User: The target is a ketosteroid isomerase-like protein from Alphaproteobacteria.

Target sequence: MESAEKIARDYLAAVEARDLPRAKAFLAEDMVMLFPGGKRPPSLEQLVTNSKGRYQRIGKTIEGVDLCPAGDATIAYCYGTLHGVWPDGEAFDGIRFIDRFEIRDGKIQSQWVWNDSGEHRLARGGRN

Starting minibinder: MSEFEEFFEYYYQMLEIVKREFKRSGGHDRQMIRRIFMIFRMNKWELYAIKNGKDIDDFIYII

The predicted pose of the binder on its target:
């Protein structure tokens, strides 16, 4: 059984690569994703579909992972910054993110997502 | 309860869970405290968007 840190990092890498079969292998069957505004995308496929047109490219620079025990689960907090290219071709970096993963029996049971992309969009005059 | 009050309660409960998890891990590290503060600030931004009727879907799909 892989460590919670490795599971979280490998899942995020698979999603970034859009390797959805590999990413889905880390997910529990009934896992829940919670995104900003209380949004709950029903699947990775829908999450990727809904992201189209929001940026040309995106990547994560993971600065670290904090592990917190929670009974028979381990909570992994991945944090760092986002970088990429907006739809108009402008490069960006330094958008902060935090992903919280609840991991039990080698599978991700839930993910909570935070980022400050809204703050960065207002600094650009609300474009994109 | 208004939509804003429902989201305020949602984010409050979420942050309380985060605080407890870091506390159980021995959360005396200044960096862990900074992460809690970062989450608090990100939640405030989302609440601001909700209060002002802004479309936050543009933030959802940064993955």
């Amino acid at each position: 059984m892989e460590s919670a840190e490795k599971i979280a990092r490998d899942y995020l890498a698979a999603v970034e690569a859009r390797d959805l079969p590999r990413a889905k292998a880390f997910l529990a069957e009934d896992m829940v994703m919670l995104f900003p505004g209380g949004k709950r995308p029903p699947s990775l496929e829908q999450l990727v579909t809904n992201s189209k047109g929001r940026y040309q490219r995106i990547g994560k620079t993971i600065e670290g992972v904090d592990l917190c025990p929670a009974g028979d689960a381990t909570i992994a907090y991945c944090y760092g910054t986002l970088h990429g290219v907006w739809p108009d071709g402008e490069a960006f970096d330094g958008i902060r993110f935090i992903d919280r993963f609840e991991i039990r029996d080698g599978k991700i049971q839930s993910q909570w997502v935070w980022n400050d992309s809204g703050e960065h969009r207002l600094a650009r005059g609300g474009r994109n | 309860m208004s939509e804003f009050e429902e989201f305020f309660e949602y984010y409050y409960q979420m942050l309380e869970i985060v605080k407890r998890e870091f506390k159980r891990s021995g959360g005396h590290d200044r960096q862990m405290i900074r992460r809690i503060f970062m989450i608090f600030r990100m939640n405030k931004w989302e609440l601001y968007a909700i209060k002002n009727g802004k479309d936050i879907d543009d933030f959802i799909y940064i993955i």

Expert: All structures and effects on binding here are predicted by a model, with nothing measured.

User: Binder M42, in helix 2, rests against target R96, W114, N115 and D116. Is the M42Q variant a weaker or stronger partner?

Expert: Much weaker, the prediction suggests. Q42 touches only target E119, and binder Y11 and N43 lose their hydrogen bonds to the target. A polar amide probably fits poorly where methionine lay. The starting design remains the parent.

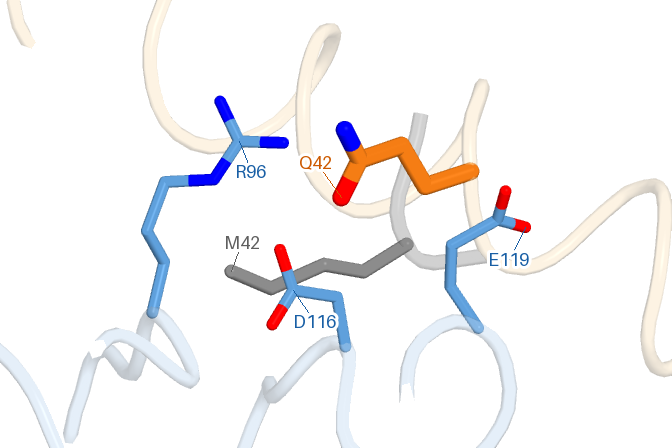
M42Q near target R96, D116 and E119, with the old binder laid onto the new pose, the old side chain gray, the new orange and target residues blue. Only one of the repeated predictions is pictured each time, with dashes for its possible hydrogen bonds; the discussion ignores those that don't recur across predictions.

User: Binder V18, in helix 1, meets target Y77 and W114. What is your best estimate of whether V18I strengthens, weakens or preserves binding?

Expert: Weakens it greatly, by this computed estimate. I18 keeps both contacts and adds target W112, so lost contacts are no explanation. The extra carbon may crowd a snug site.

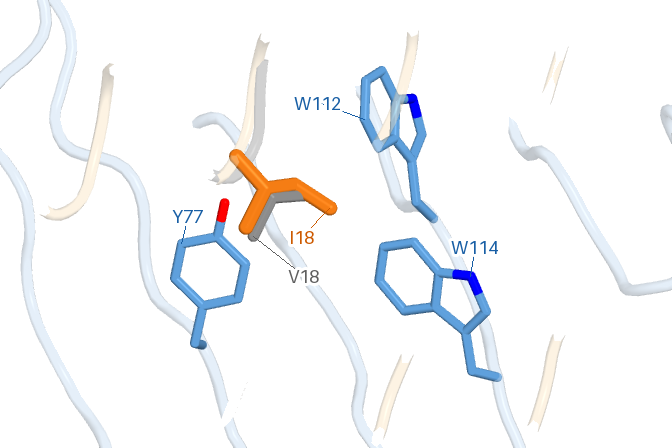
V18I beside target Y77, W112 and W114.

User: Binder M32 has no steady contact, while I39 touches target I98 and W114. Does M32F with I39F weaken or strengthen the association?

Expert: Weakens it sharply, as modelled. No reliable pose emerges. A ring at position 39 may be too bulky, but neither substitution is tested alone.

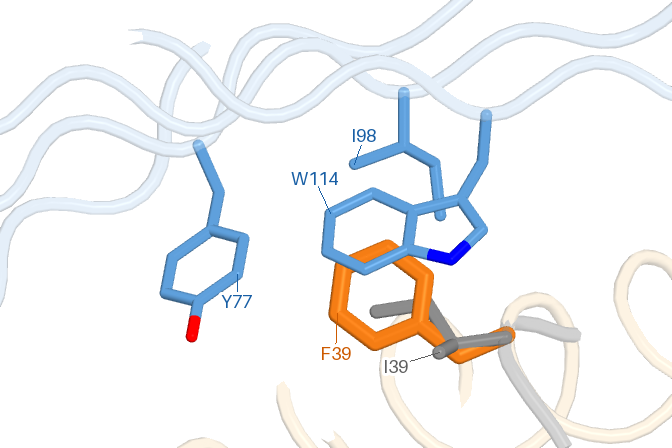
I39F with target Y77, I98 and W114.

User: Binder W45, in helix 2, covers target G118, E119 and L122. Does the binder bind better with W45A?

Expert: No, it is predicted to bind far worse. A45 only grazes target E119, and binder E46 loses its hydrogen bond to target G37. A methyl group probably cannot replace the broad indole surface.

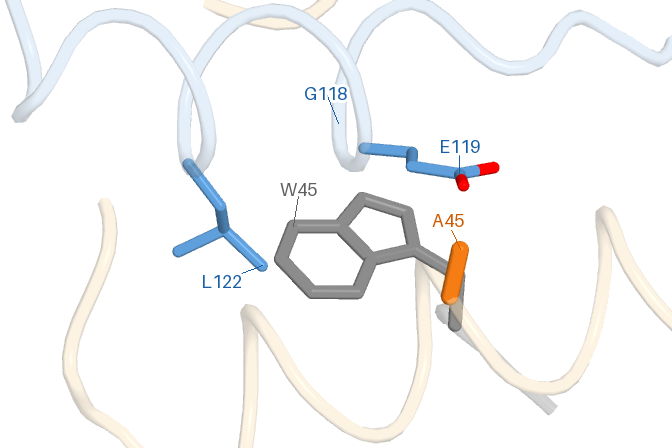
W45A with target G118, E119 and L122.

User: Binder M42 lies against target R96 and W114 through D116, while E46 touches target P36 and hydrogen-bonds to the G37 backbone. Would M42V with E46L raise or lower binding relative to the parent?

Expert: Lower it, by prediction. V42 meets target P36, W114 and N115, and L46 meets P36 and G37. Valine's shorter reach and leucine's inability to make that hydrogen bond may both contribute.

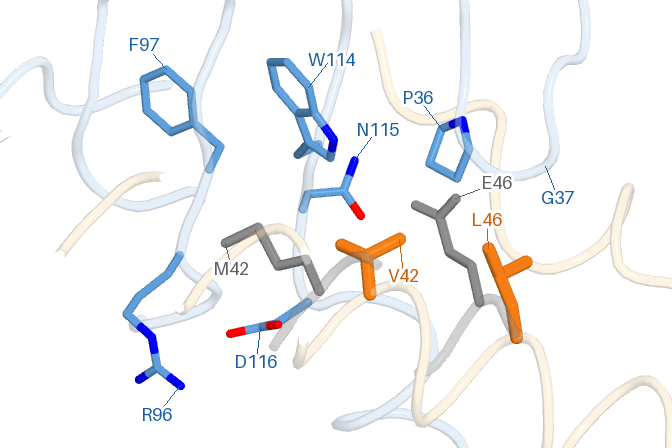
M42V and E46L among target P36, G37, R96 and W114.

User: Binder M14, in helix 1, leans on target W112 and W114. Does M14Q make a weaker or stronger partner?

Expert: Weaker, it appears from the model. Q14 hydrogen-bonds to target W114 but leaves W112, and binder N43 loses its own bond to W114. These tryptophans seem to prefer a nonpolar neighbor here.

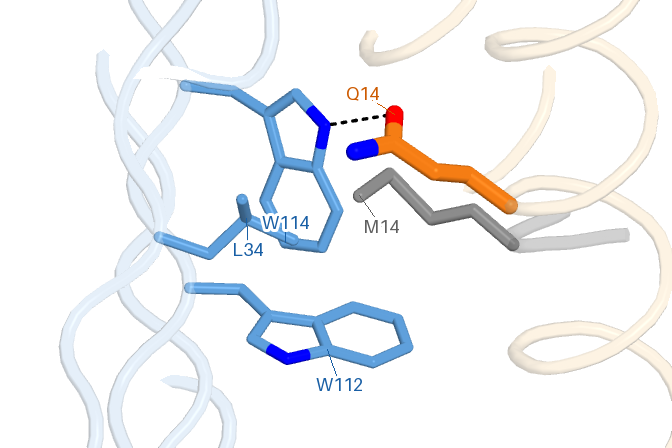
M14Q near target L34, W112 and W114.

User: Binder M14 touches those tryptophans, and F59, in the tail loop, touches target S117, G118 and R121. Would you estimate that M14L with F59A strengthens, weakens or preserves binding?

Expert: Weakens it severely, by this prediction, which cannot place the binder with confidence. Losing the ring could matter, as could leucine's branching; their effects cannot be separated.

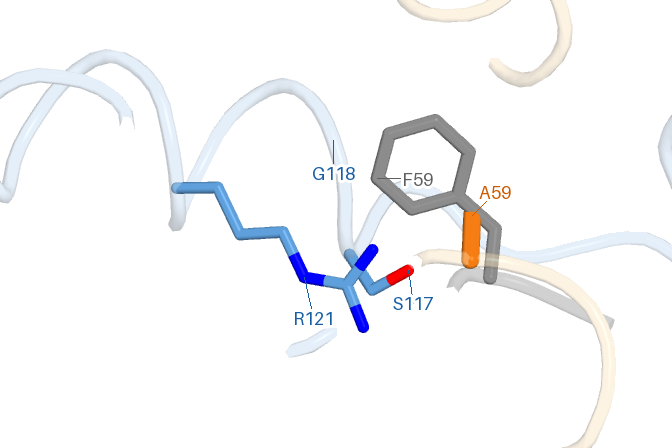
F59A with target S117, G118 and R121.

User: Binder R24, in helix 1, just brushes target P69. Does R24K weaken or strengthen the association?

Expert: Strengthens it, as computed, and this design becomes the parent. K24 keeps the charge but has no lasting contact. Binder I63 gains a backbone hydrogen bond to target R18, while binder F7 leaves target G37. The local contacts do not explain the gain.

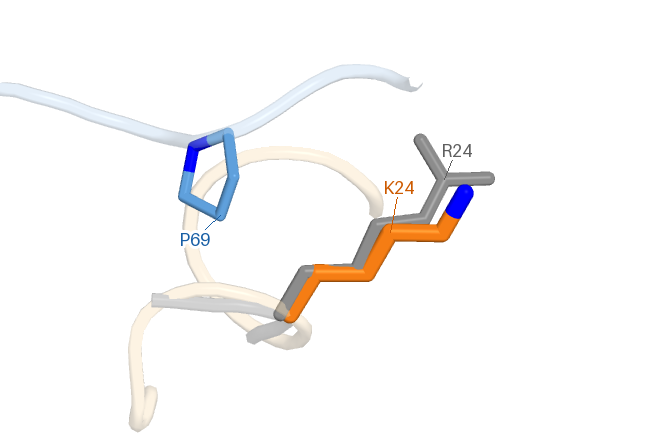
R24K beside target P69.

User: Binder Y61, in the tail, lies along target L47, N50, S51 and R54. Is binding better with Y61F?

Expert: No, it is predicted to be about the same, so the parent keeps Y61. F61 only skims target F35 and Y55, and binder I63 loses its backbone hydrogen bonds. The hydroxyl seems to offer little net benefit in this parent.

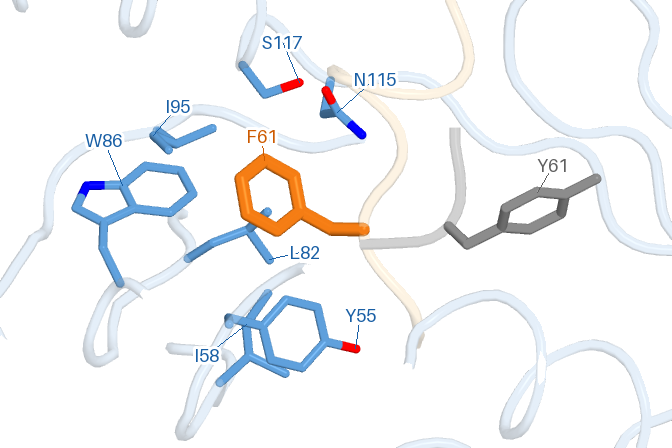
Y61F with target Y55, I58, L82 and W86.

User: Binder I39, in helix 2, sits against target I98 and W114. Would I39V be expected to raise or lower binding?

Expert: A large drop is expected. V39 retains target W114 but loses I98, suggesting that isoleucine's extra carbon is needed to span this hydrophobic patch.

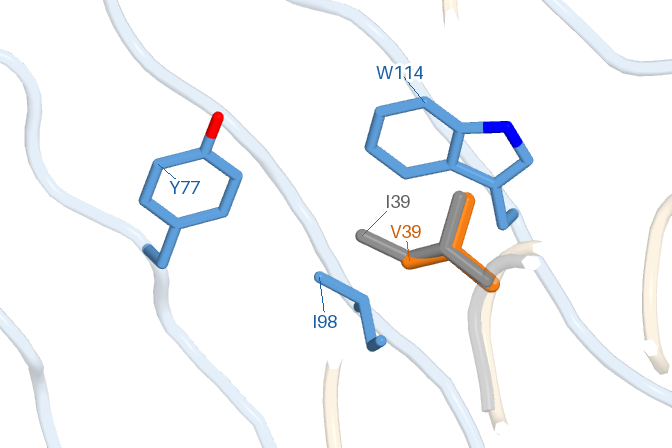
I39V near target Y77, I98 and W114.

User: In the binder's tail, D58 forms salt bridges with target R54 and R121, and Y61 contacts target L47, N50, S51 and R54. Is a design with D58G and Y61V a weaker or stronger partner?

Expert: Far weaker, the model suggests, with no dependable pose. Lost charge pairing, a looser backbone and the missing ring are all plausible causes.

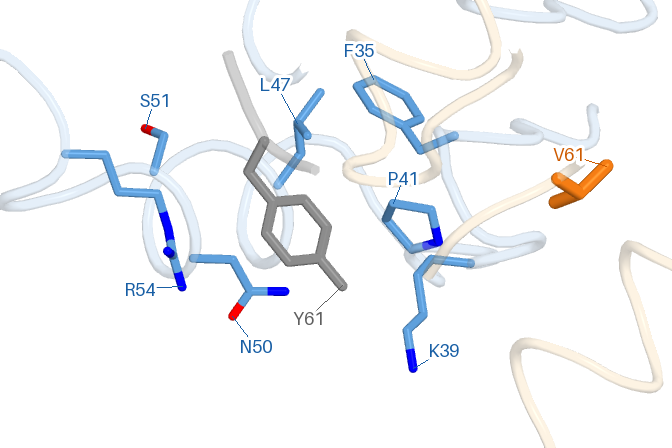
Y61V, laid onto the earlier design's pose, near target L47, N50, S51 and R54.

User: Binder N43, in helix 2, hydrogen-bonds to target W114, and W45 covers target G118, E119 and L122. Does N43Y with W45H strengthen, weaken or preserve binding, in your estimate?

Expert: Weakens it greatly, as computed. Y43 still hydrogen-bonds to target W114, but H45 reaches only E119, and binder M14 loses W114. The smaller ring at 45 or crowding at 43 could be responsible.

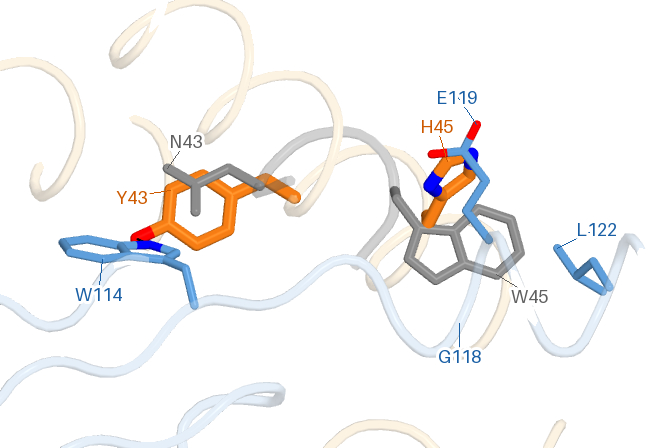
N43Y and W45H with target W114, G118, E119 and L122.

User: Binder R35, in helix 2, touches target Y79, and I39 touches target I98 and W114. Does R35Y with I39T weaken or strengthen the association?

Expert: Weakens it drastically in the prediction, leaving the pose uncertain. Threonine is smaller and more polar, which may suit the hydrophobic patch poorly, though losing arginine could also count.

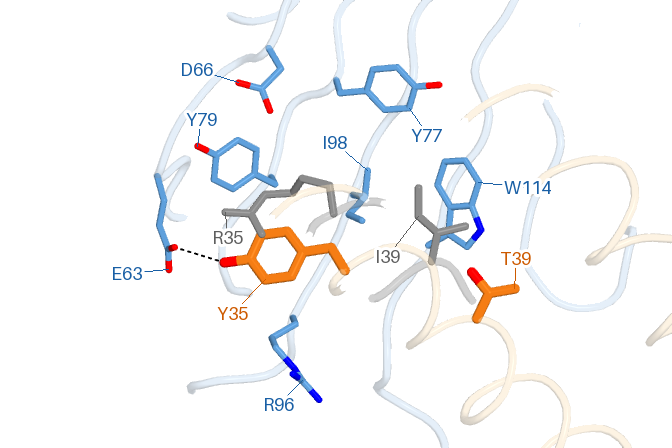
R35Y and I39T among target D66, Y79, I98 and W114.

User: Binder E21, in helix 1, touches target I75, hydrogen-bonds to Y77 and pairs with R100. Does the binder bind better with E21H?

Expert: No, far worse, as modelled, and without a trustworthy pose. Mostly neutral histidine presumably cannot replace the carboxylate's salt bridge.

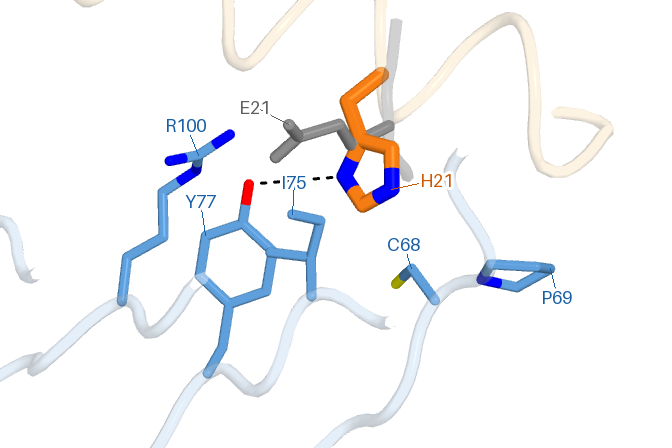
E21H near target I75, Y77 and R100.

User: Binder G27, in the loop between the helices, has no steady contact, and I60 in the tail touches target P36 and K39. Would G27M with I60F raise or lower binding?

Expert: Raise it, by prediction, and both join R24K in the parent. M27 reaches target D66, and F60 rests on target P36. Added contact surface may help, but neither substitution can take the credit alone.

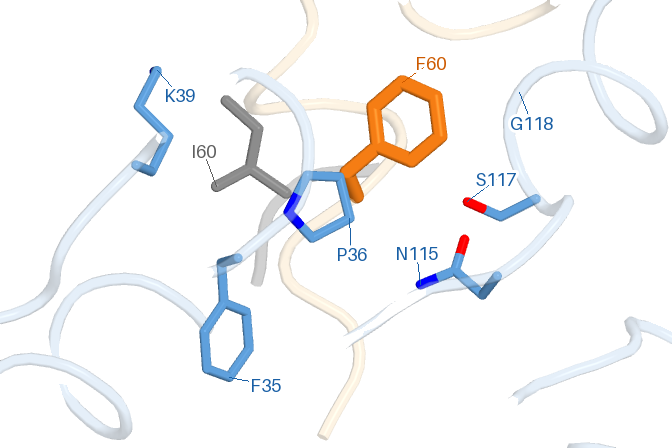
I60F with target F35, P36 and K39.

User: Binder W45 now hydrogen-bonds to target E119 and lies against E119 and L122. Does W45A make this parent a weaker or stronger partner?

Expert: Weaker, the prediction indicates. A45 still touches target E119 but loses the hydrogen bond and L122. Alanine again seems too small to cover this surface.

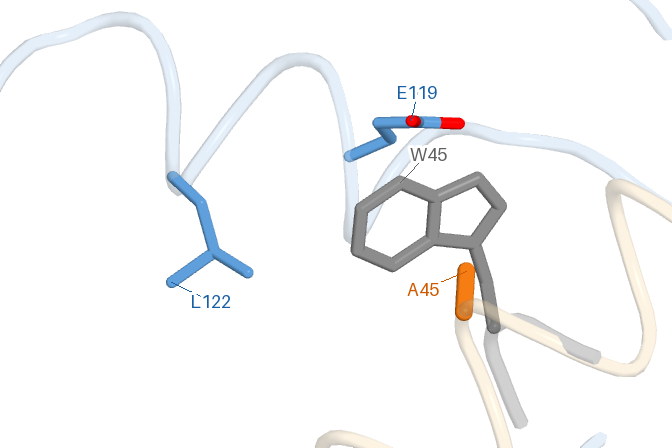
W45A beside target E119 and L122.

User: Binder R35 now forms a salt bridge with target D66 and both touches and hydrogen-bonds to Y79. Would you estimate that R35F strengthens, weakens or preserves binding?

Expert: Weakens it greatly, by this computed estimate. F35 lies against target Y77 and Y79, but aromatic contact apparently cannot repay the lost salt bridge and hydrogen bond.

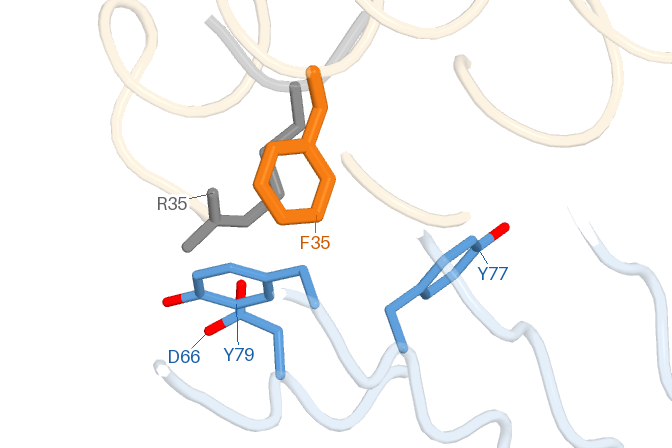
R35F with target D66, Y77 and Y79.

User: Binder Y61 now contacts target F35, K39, P41, L47 and N50. Does Y61F weaken or strengthen the association in this parent?

Expert: Strengthens it, as modelled, and it is carried forward. F61 settles among target Y55, I58, L82, W86, F92, I95 and S117, its backbone hydrogen-bonding to N115 and S117. Binder I62 gives up its packing there. Without a hydroxyl, the ring probably suits this largely nonpolar pocket. Since Y61F was neutral earlier, the gain seems to depend on G27M, I60F or both.

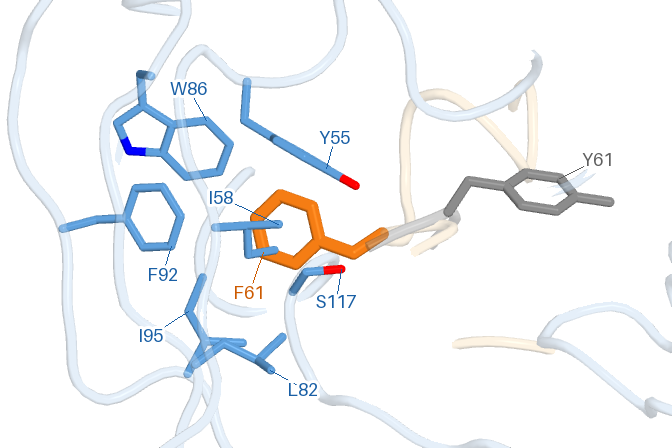
Y61F among target Y55, I58, L82, W86, F92 and I95.

User: Binder V18 still meets target Y77 and W114. Does this parent bind better with V18I?

Expert: No, it is predicted to bind far worse. I18 keeps the same partners, but binder N43 and W45 lose hydrogen bonds to target W114 and E119, respectively. Extra bulk may nudge the helices out of position.

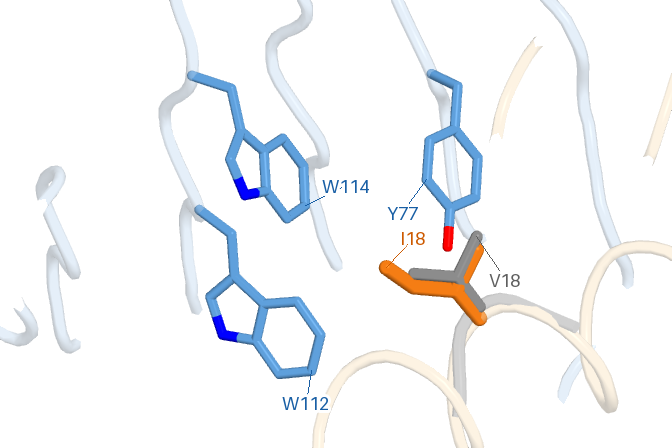
V18I near target Y77, W112 and W114.

User: Which design is best overall, and what does this target want from a binder?

Expert: The best carries R24K, G27M, I60F and Y61F. It is predicted to bind far better than the start, with a confidently modelled interface.

Its sequence: MSEFEEFFEYYYQMLEIVKREFKKSGMHDRQMIRRIFMIFRMNKWELYAIKNGKDIDDFFFII

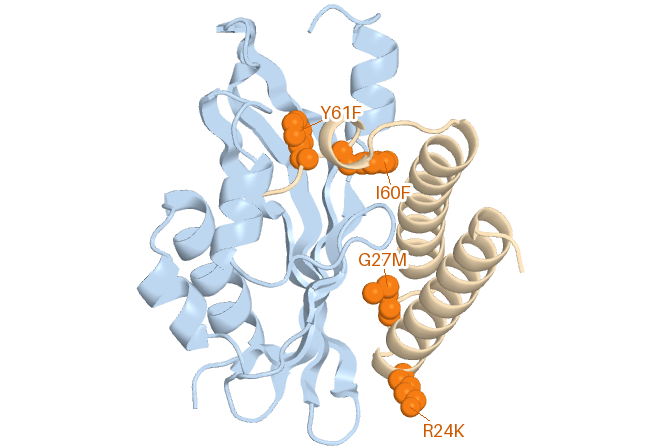
The whole final complex, with the target pale blue, the binder pale orange and side chains that differ from the start as orange spheres.

The predictions favor closely fitted nonpolar side chains at binder M14, V18, I39 and M42, around target W114 and its neighbors. Size matters in both directions, since isoleucine at 18 and valine at 39 each fare badly. Around this core, they favor binder E21 facing target R100, binder R35 facing target D66, and the broad ring of binder W45 over target E119 and L122.

In the tail, they favor binder F61 in the pocket lined by target Y55, L82 and W86, when accompanied by binder M27 and F60. Binder K24 is also favored, for unclear reasons. Keeping binder D58 and F59 looks prudent, though each is changed only alongside another substitution. The predictions argue against glutamine in the core, shrinking W45, and trading the salt bridges for rings.